# An antibody Fv against a Cytophagales response regulatory domain

The surface covered by this antibody was mostly helical, with a hydrophobic patch, a methionine-bearing loop, and a stretch of glutamates and glutamines around a lysine. It belonged to a response regulatory domain-containing protein from Cytophagales.

Target sequence: MKNSKNHYQNIFLIDDDRLFIVKYHKIFTNLVQYVNIEFSMSAATALVKLEDLHTKSRFPELITLDWNLRMGGGELFLEKFEQQFAHLYPNTKVLVISGMAREIAAAKQADYPFVIDVLPKPVSMKELSQIL

Starting Fv: VH: EVQLQESGPSLVKPSQTLSLTCSVTGDSITNHYWSWIRKFPGNKLEYMGYILRGGSTGYHPSLKSRISITRDTSKNQHYLQLSSVTTEDTATYYCANNSTGYWGEGTLVTVSA VL: DIVLTQSPATLSVTPGDSVSLSCRASQSVAKFLHWYQQKSHESPRLLIKYATQSVSGIPSRFSGSGSGTDFTLSINSVETEDFGMYFCQQSVFAIDTFGGGTKLEIK

Predicted complex (target, then binder):
Amino acid sequence: MKNSKNHYQNIFLIDDDRLFIVKYHKIFTNLVQYVNIEFSMSAATALVKLEDLHTKSRFPELITLDWNLRMGGGELFLEKFEQQFAHLYPNTKVLVISGMAREIAAAKQADYPFVIDVLPKPVSMKELSQIL
Amino acid sequence: EVQLQESGPSLVKPSQTLSLTCSVTGDSITNHYWSWIRKFPGNKLEYMGYILRGGSTGYHPSLKSRISITRDTSKNQHYLQLSSVTTEDTATYYCANNSTGYWGEGTLVTVSA
Amino acid sequence: DIVLTQSPATLSVTPGDSVSLSCRASQSVAKFLHWYQQKSHESPRLLIKYATQSVSGIPSRFSGSGSGTDFTLSINSVETEDFGMYFCQQSVFAIDTFGGGTKLEIK
Repeated sequence: MKNSKNHYQNIFLIDDDRLFIVKYHKIFTNLVQYVNIEFSMSAATALVKLEDLHTKSRFPELITLDWNLRMGGGELFLEKFEQQFAHLYPNTKVLVISGMAREIAAAKQADYPFVIDVLPKPVSMKELSQIL
Repeated sequence: EVQLQESGPSLVKPSQTLSLTCSVTGDSITNHYWSWIRKFPGNKLEYMGYILRGGSTGYHPSLKSRISITRDTSKNQHYLQLSSVTTEDTATYYCANNSTGYWGEGTLVTVSA
Repeated sequence: DIVLTQSPATLSVTPGDSVSLSCRASQSVAKFLHWYQQKSHESPRLLIKYATQSVSGIPSRFSGSGSGTDFTLSINSVETEDFGMYFCQQSVFAIDTFGGGTKLEIK
């Protein structure tokens, strides 16, 4: 485990492809002992679930976000997350996953400081272990 | 202070393209995301669409085949185009800053033969 | 589509009365619900954001409550400048929607 005294307890996955959700769920359960994993298949359902998790004091420390959600949904999620949650949870980080990771990485990290990295899809276990 | 001002024609003929400009002063349009909203006679509001800081757009499904929202960051302006208008597109059109909730003054556009 | 249903459609009151305006969403919008006021010949003005949060420059007699599907805008001791239209707006889904409005008018 790369983290010293603080273990991740809550991870949230956002991807409209169930196969990737299953893959990332499996990878994280292998990398992080006693992790709770939530997921959503759209930006809207993610925001609703995040508000629920906020009220229950189980807000995630890491959110993985598929960039290619409908109607600019990846960037729309970042905007709405910044407006409602980022100031409440300065330690929550977002990992963006995109087929165009190289083209968008610098701009998105500059626009959204809580984005810790932008990785190409599919993301490997090695890449995810380096984030943790 | 930040100001939003809609401009464009007040009268458009059916089948033409409605083109409106939102001019922003006092802030950069790249610091926020922006939307177009219209108010029909009878006080019904319709959210038409948005443009994000990175330039991605989203449009109301009923307008998707006819609407375009674009911007010119060097002029600090964003634009609405609505093609193939009918009398049912008669409304007051507003631009708005989604980050702050401020709306422009609005511009009434009448679609009439 | 998220439908926002506002009630009542018209509310007639005397200045000094306290009132509540309702907005109901067809599915949960969490706290992503905002309230606007629009007076005749003016642009909408944001009163309450994220269901309950105050907005700078808005009188304290305006307050919001609710979460999920049921939301209320309260006006404690209505003043003559408060008459006009009130709209709720959801912002959780990609395309926002508005309620049909409540007209607050003098009795």

All structures and binding effects were computed, and none was measured. Binder residues carry H: or L: for the heavy or light chain and are numbered sequentially along each, while target residues have no prefix.

At the start, the heavy chain faced M71, E75, L76, E79 and E82. The light chain covered A44, L47, V48, E51, K80, Q83 and Q84. Each mutant was built on the best design so far and compared with it.

## 1. L:A30P and L:D96W

The mutant combining L:A30P and L:D96W was expected to be a much weaker binder. L:A30 had rested against V48 and E51, and L:D96 had formed a salt bridge with K80. Proline restricts the backbone and tryptophan replaces charge with bulk, but no reliable pose emerged to show which mattered.

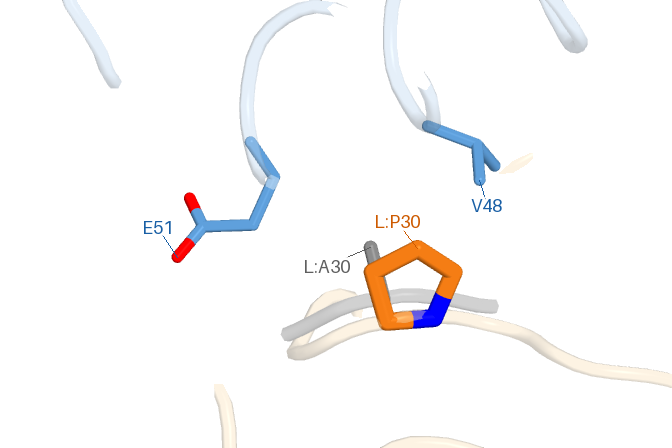
L:A30P overlaid on the earlier pose near V48 and E51, with the old side chain gray, the new one orange and target residues blue. In every panel, a dashed line is a polar contact in that particular model; the description keeps to bonds found in a majority of the models.

## 2. H:Y50F

H:Y50F was expected to bind about equally well and was not kept. The tyrosine had touched L76 and hydrogen-bonded to the M71 backbone. Phenylalanine lost that bond but lay against M71, G72 and L76, suggesting that the hydroxyl was dispensable.

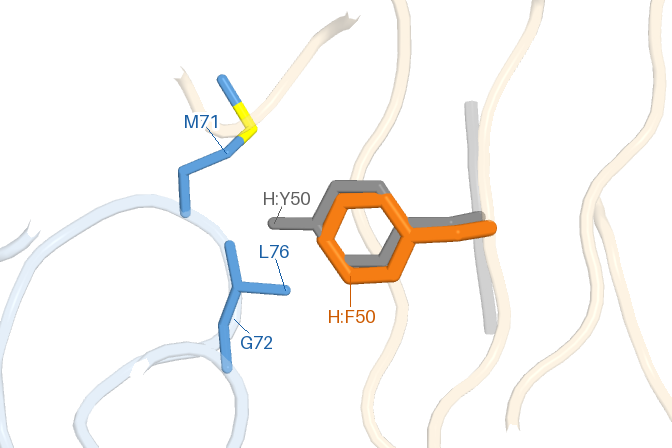
H:Y50F beside M71, G72 and L76.

## 3. H:G54S and L:V92L

Together, H:G54S and L:V92L gave a predicted stronger binder, which became the best design so far. In CDR-H2, serine kept glycine's backbone hydrogen bond to E75 and added one from its side chain. In CDR-L3, leucine retained valine's contacts with A44 and L47, reached V48, and made a backbone hydrogen bond to K80. A hydroxyl suits a carboxylate, and a longer aliphatic chain suits a hydrophobic patch, so either could have helped.

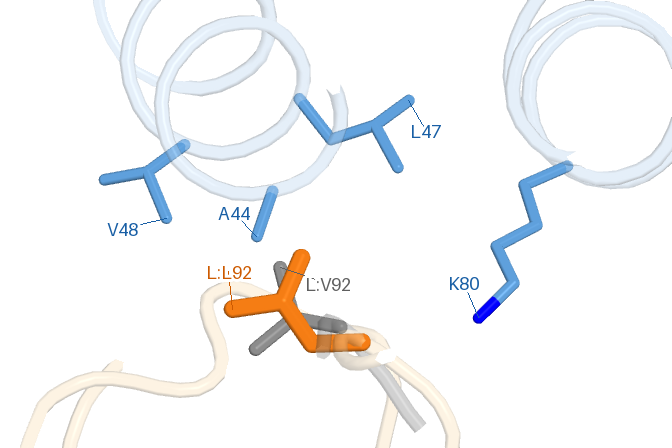
L:V92L with A44, L47, V48 and K80.

## 4. H:R53Q, H:Y59F, L:S28H and L:A30E

A much weaker binder was predicted for H:R53Q, H:Y59F, L:S28H and L:A30E together. No dependable pose was found. Glutamine could not reproduce the salt bridges from H:R53 to E79 and E82, and L:E30 would bring negative charge near E51. Both were plausible liabilities, whereas H:Y59 and L:S28 had only grazed the target.

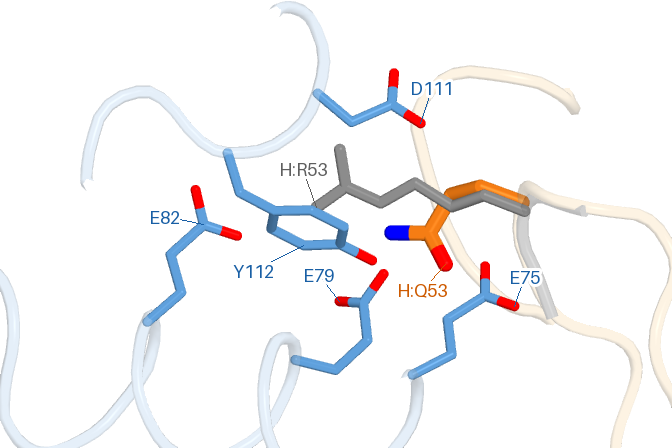
H:R53Q overlaid on the earlier pose near E75, E79, E82, D111 and Y112.

## 5. L:Y50S

L:Y50S was expected to be a stronger binder and was carried forward. In CDR-L2, the tyrosine had leaned on Q83 and Q84, whereas serine hydrogen-bonded to Q84. A small polar group may have suited that amide better than a ring in this setting.

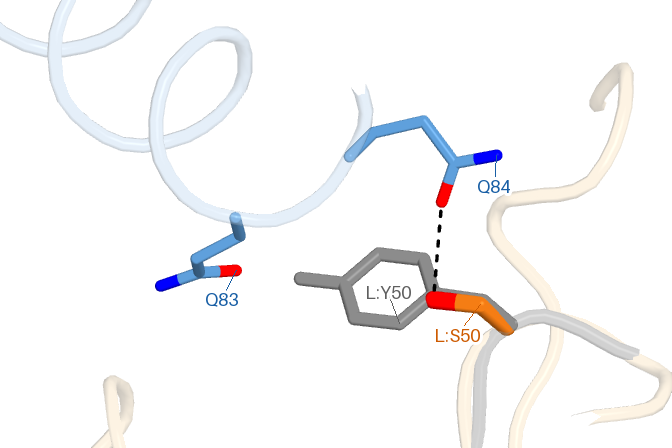
L:Y50S next to Q83 and Q84.

## 6. H:S54N, H:G58L, L:K31R and L:F93M

Combining H:S54N, H:G58L, L:K31R and L:F93M made for a much weaker predicted binder. L:R31 gained a salt bridge to E51, and H:N54 still hydrogen-bonded to E75, though without the backbone bond. L:M93 gave up phenylalanine's packing on A44 and backbone bond to K80, while H:L58 only brushed the target. The losses may have outweighed the new charge pair.

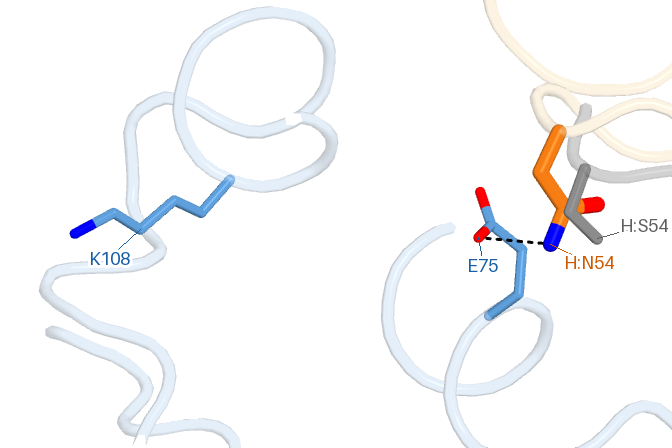
H:S54N with E75 and K108.

## 7. H:R53Y

On its own, H:R53Y was expected to be a weaker binder. Arginine had paired with E79 and E82 and lain against Y112. Tyrosine kept the backbone bond to E75 and hydrogen-bonded to E79, but a neutral hydroxyl probably could not replace a positive charge among these acids.

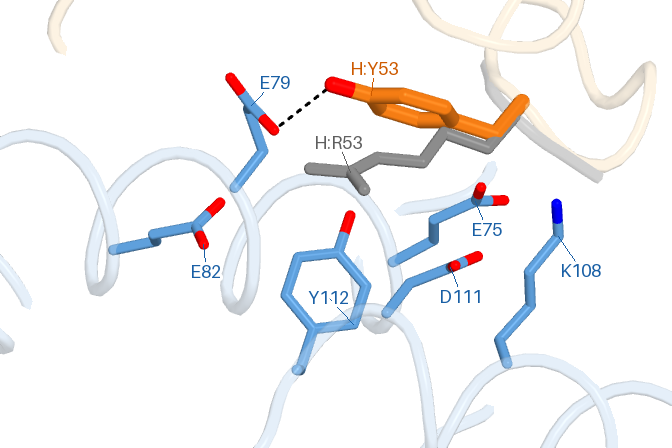
H:R53Y among E75, E79, E82, K108, D111 and Y112.

## 8. H:Y59W, L:S28V, L:A30N and L:L92M

The mutant with H:Y59W, L:S28V, L:A30N and L:L92M was expected to bind far more weakly. L:M92 lost leucine's contact with A44, and L:N30 traded packing on V48 for a hydrogen bond to the L47 backbone. H:W59 and L:V28 contributed little or no contact. Poorer coverage of the hydrophobic patch may have been responsible, although the bond from L:S50 to Q84 also disappeared.

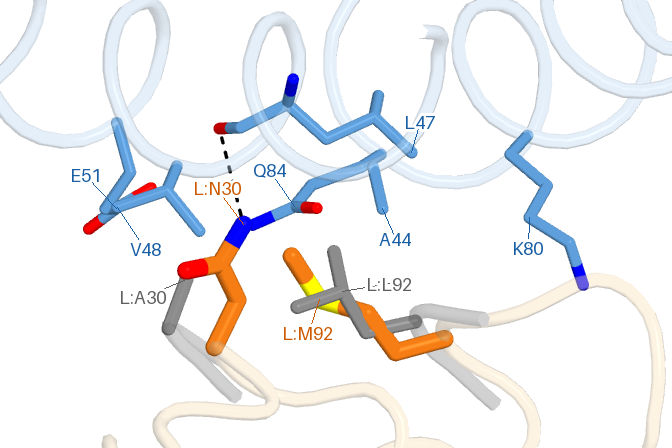
L:L92M and L:A30N with A44, L47, V48, E51, K80 and Q84.

## 9. H:R53W

For H:R53W, the prediction was a much weaker binder. Tryptophan lay against E75, I104 and K108, abandoning arginine's salt bridges to E79 and E82. Unlike tyrosine, it made no hydrogen bond to E79 either, which may explain its larger penalty.

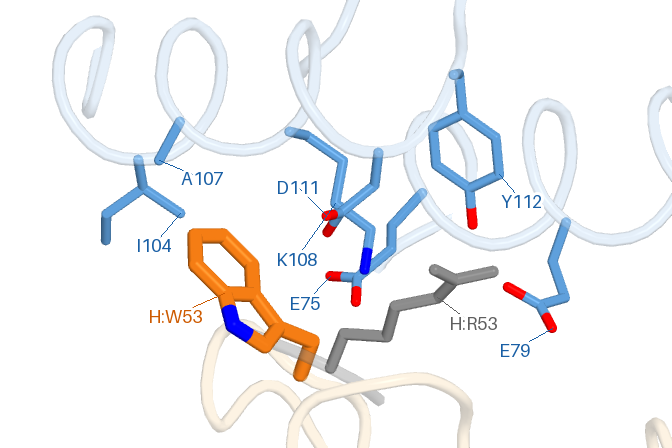
H:R53W with E75, E79, I104, A107, K108, D111 and Y112.

## 10. H:Y50G, H:G58E, H:N98D and L:S28P

H:Y50G, H:G58E, H:N98D and L:S28P left predicted binding roughly unchanged and were set aside. Removing the H:Y50 ring cost its contacts with M71 and L76. In CDR-H3, however, H:D98 formed a salt bridge with K80 and a hydrogen bond with Q83, which asparagine had merely skimmed. Gains and losses may have cancelled, with H:E58 and L:P28 remaining peripheral.

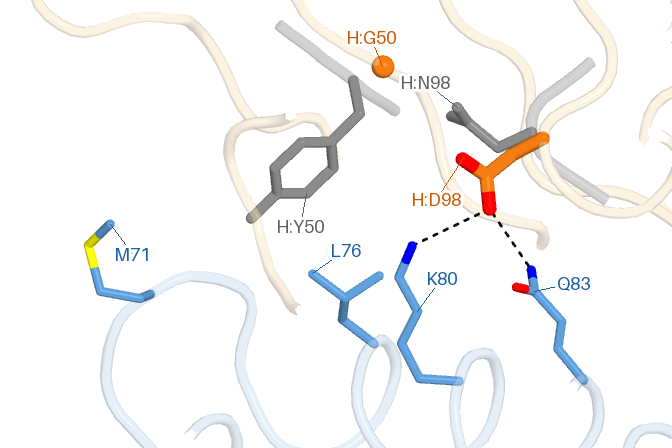
H:N98D and H:Y50G with M71, L76, K80 and Q83.

## 11. H:Y50H, H:L52R, H:S56Q and H:G58N

With H:Y50H, H:L52R, H:S56Q and H:G58N, the Fv was expected to be a much weaker binder. H:R52 gained a salt bridge to E75 but lost leucine's contact with G72, and H:R53 lost its bridge to E79. H:H50 scarcely reached L76, H:Q56 made no lasting contact, and H:N58 bonded to the M71 backbone. Adjacent arginines may have interfered with each other, though no substitution was isolated.

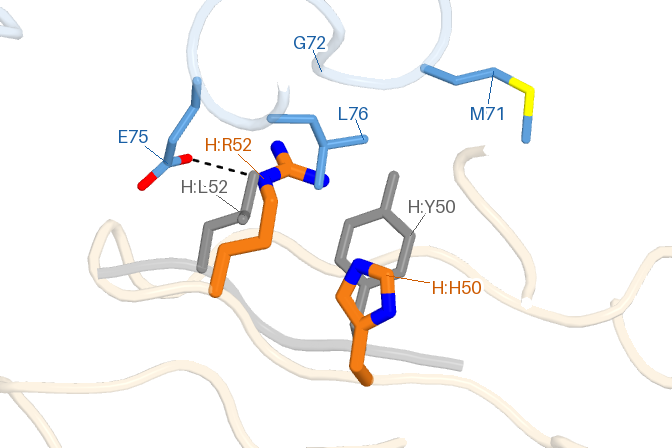
H:L52R and H:Y50H with M71, G72, E75 and L76.

## 12. H:N98Y and L:L92Y

Pairing H:N98Y with L:L92Y gave a much weaker predicted binder. H:N98 had sat at the edge of Q83, while L:L92 had fitted against A44, L47 and V48. Either new ring might have crowded the interface, but without a trustworthy pose that remained a guess.

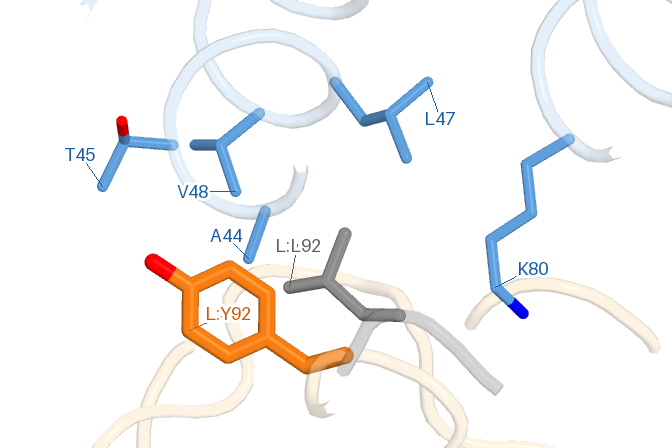
L:L92Y near A44, T45, L47, V48 and K80.

## 13. H:S99N, L:F32P, L:S50Y and L:A94E

The mutant carrying H:S99N, L:F32P, L:S50Y and L:A94E was expected to be a stronger binder and became the best design so far. H:N99 hydrogen-bonded to E79, which serine had only approached. L:E94 reached beyond alanine to lie against M71, G72 and L76 and bond to the G72 backbone.

Meanwhile, L:P32 kept phenylalanine's contact with Q84 but lost L47 and K80. The restored L:Y50 exchanged serine's hydrogen bond for packing on Q83 and Q84. The new bonds to E79 and G72 may have outweighed these losses, but the gain belonged to the whole set.

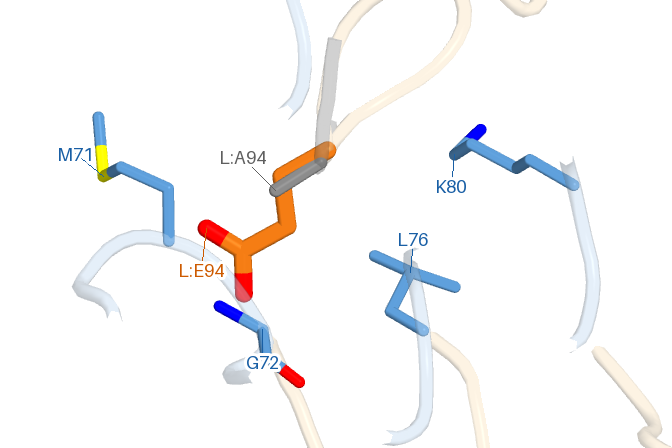
L:A94E beside M71, G72, L76 and K80.

## 14. L:Y50F

L:Y50F was expected to be neither a stronger nor a weaker binder, so tyrosine stayed. Both rings rested on Q83 and Q84, suggesting that the hydroxyl added little.

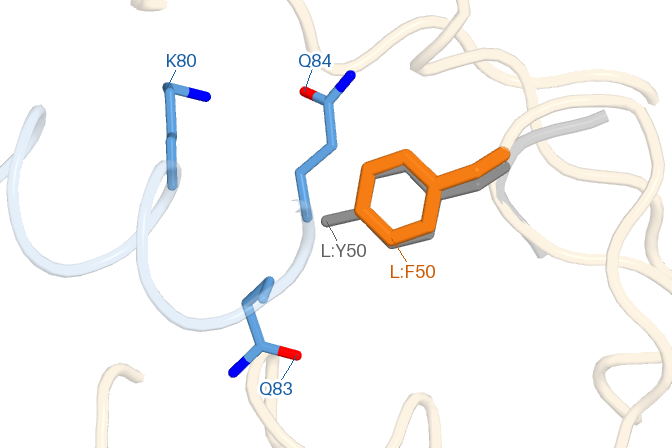
L:Y50F with K80, Q83 and Q84.

## 15. H:R53Q, H:S54Q, L:E94A and L:D96S

H:R53Q, H:S54Q, L:E94A and L:D96S together were expected to yield a much weaker binder. The modelled complex was too uncertain to interpret. The substitutions removed the charge facing E79 and E82, the hydroxyl bonded to E75, and the side chain reaching G72, any of which could have mattered. L:D96 had by then been only loosely in touch with K80.

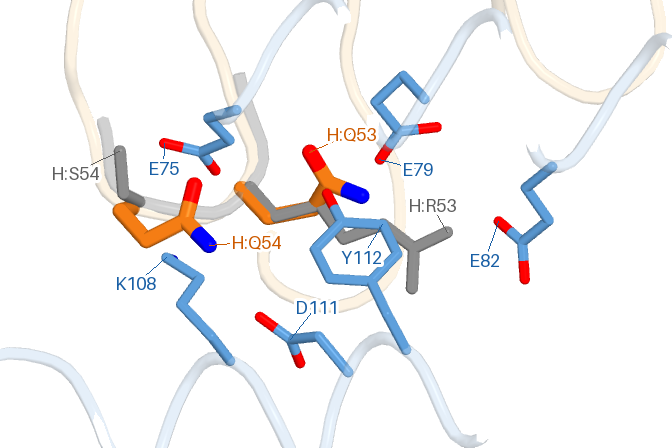
H:R53Q and H:S54Q overlaid on the earlier pose near E75, E79, E82, K108, D111 and Y112.

## 16. H:Y33E and L:D96E

A much weaker binder was predicted for H:Y33E with L:D96E. No convincing pose was obtained. H:Y33 had covered L76 and E79, so glutamate would remove an aromatic surface and put like charges together. That seemed the likelier problem, although the longer L:E96 near K80 could not be excluded.

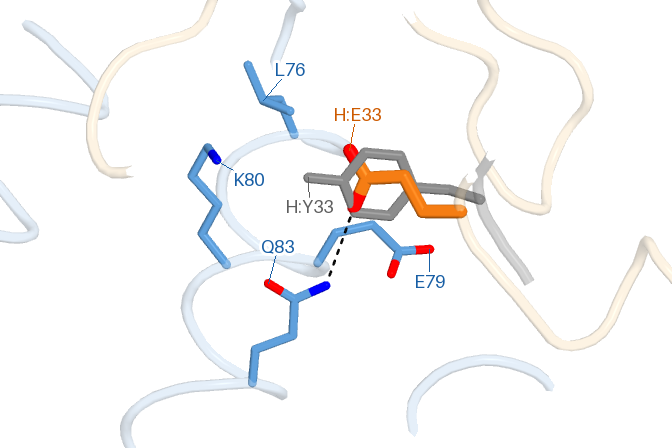
H:Y33E overlaid on the earlier pose near L76, E79, K80 and Q83.

## What this target wants from a binder

The best design overall was mutant 13, which had a confidently modelled interface and was expected to be a much stronger binder than the start. It carried H:G54S, H:S99N, L:F32P, L:V92L and L:A94E, with L:Y50 back to its original identity.

Final Fv: VH: EVQLQESGPSLVKPSQTLSLTCSVTGDSITNHYWSWIRKFPGNKLEYMGYILRSGSTGYHPSLKSRISITRDTSKNQHYLQLSSVTTEDTATYYCANNNTGYWGEGTLVTVSA VL: DIVLTQSPATLSVTPGDSVSLSCRASQSVAKPLHWYQQKSHESPRLLIKYATQSVSGIPSRFSGSGSGTDFTLSINSVETEDFGMYFCQQSLFEIDTFGGGTKLEIK

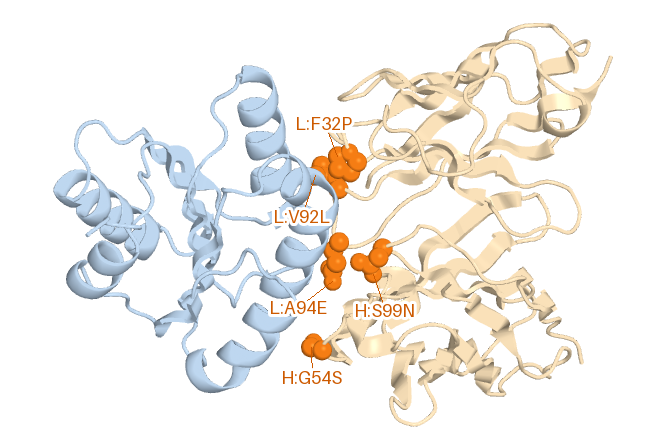
The whole final complex, with the target pale blue, the binder pale orange and side chains that differ from the start as orange spheres.

The predictions most clearly favored the positive charge of H:R53 facing E79 and E82, where aromatic replacements did worse. Around it, the favored design placed small hydrogen-bond donors, H:S54 and H:N99, against E75 and E79, and covered L76 with H:Y33 and H:L52. On the light chain, it set aliphatic L:L92 on A44, L47 and V48, aromatic L:F93 on A44, and L:E94 against the G72 backbone, while the CDR-L3 backbone bonded to K80. These preferences were less certain, since they came from combined substitutions or unchanged residues.

Neither H:Y50 nor L:Y50 appeared to need its hydroxyl, and serine at L:50 was favored in an earlier background. The predictions argued for caution with acids at H:33 or L:30, near target glutamates, and with large rings at L:92 or L:96, though each was tried only in combination. They also disfavored mutants that gained a salt bridge at E51 or E75 while giving up established contacts elsewhere.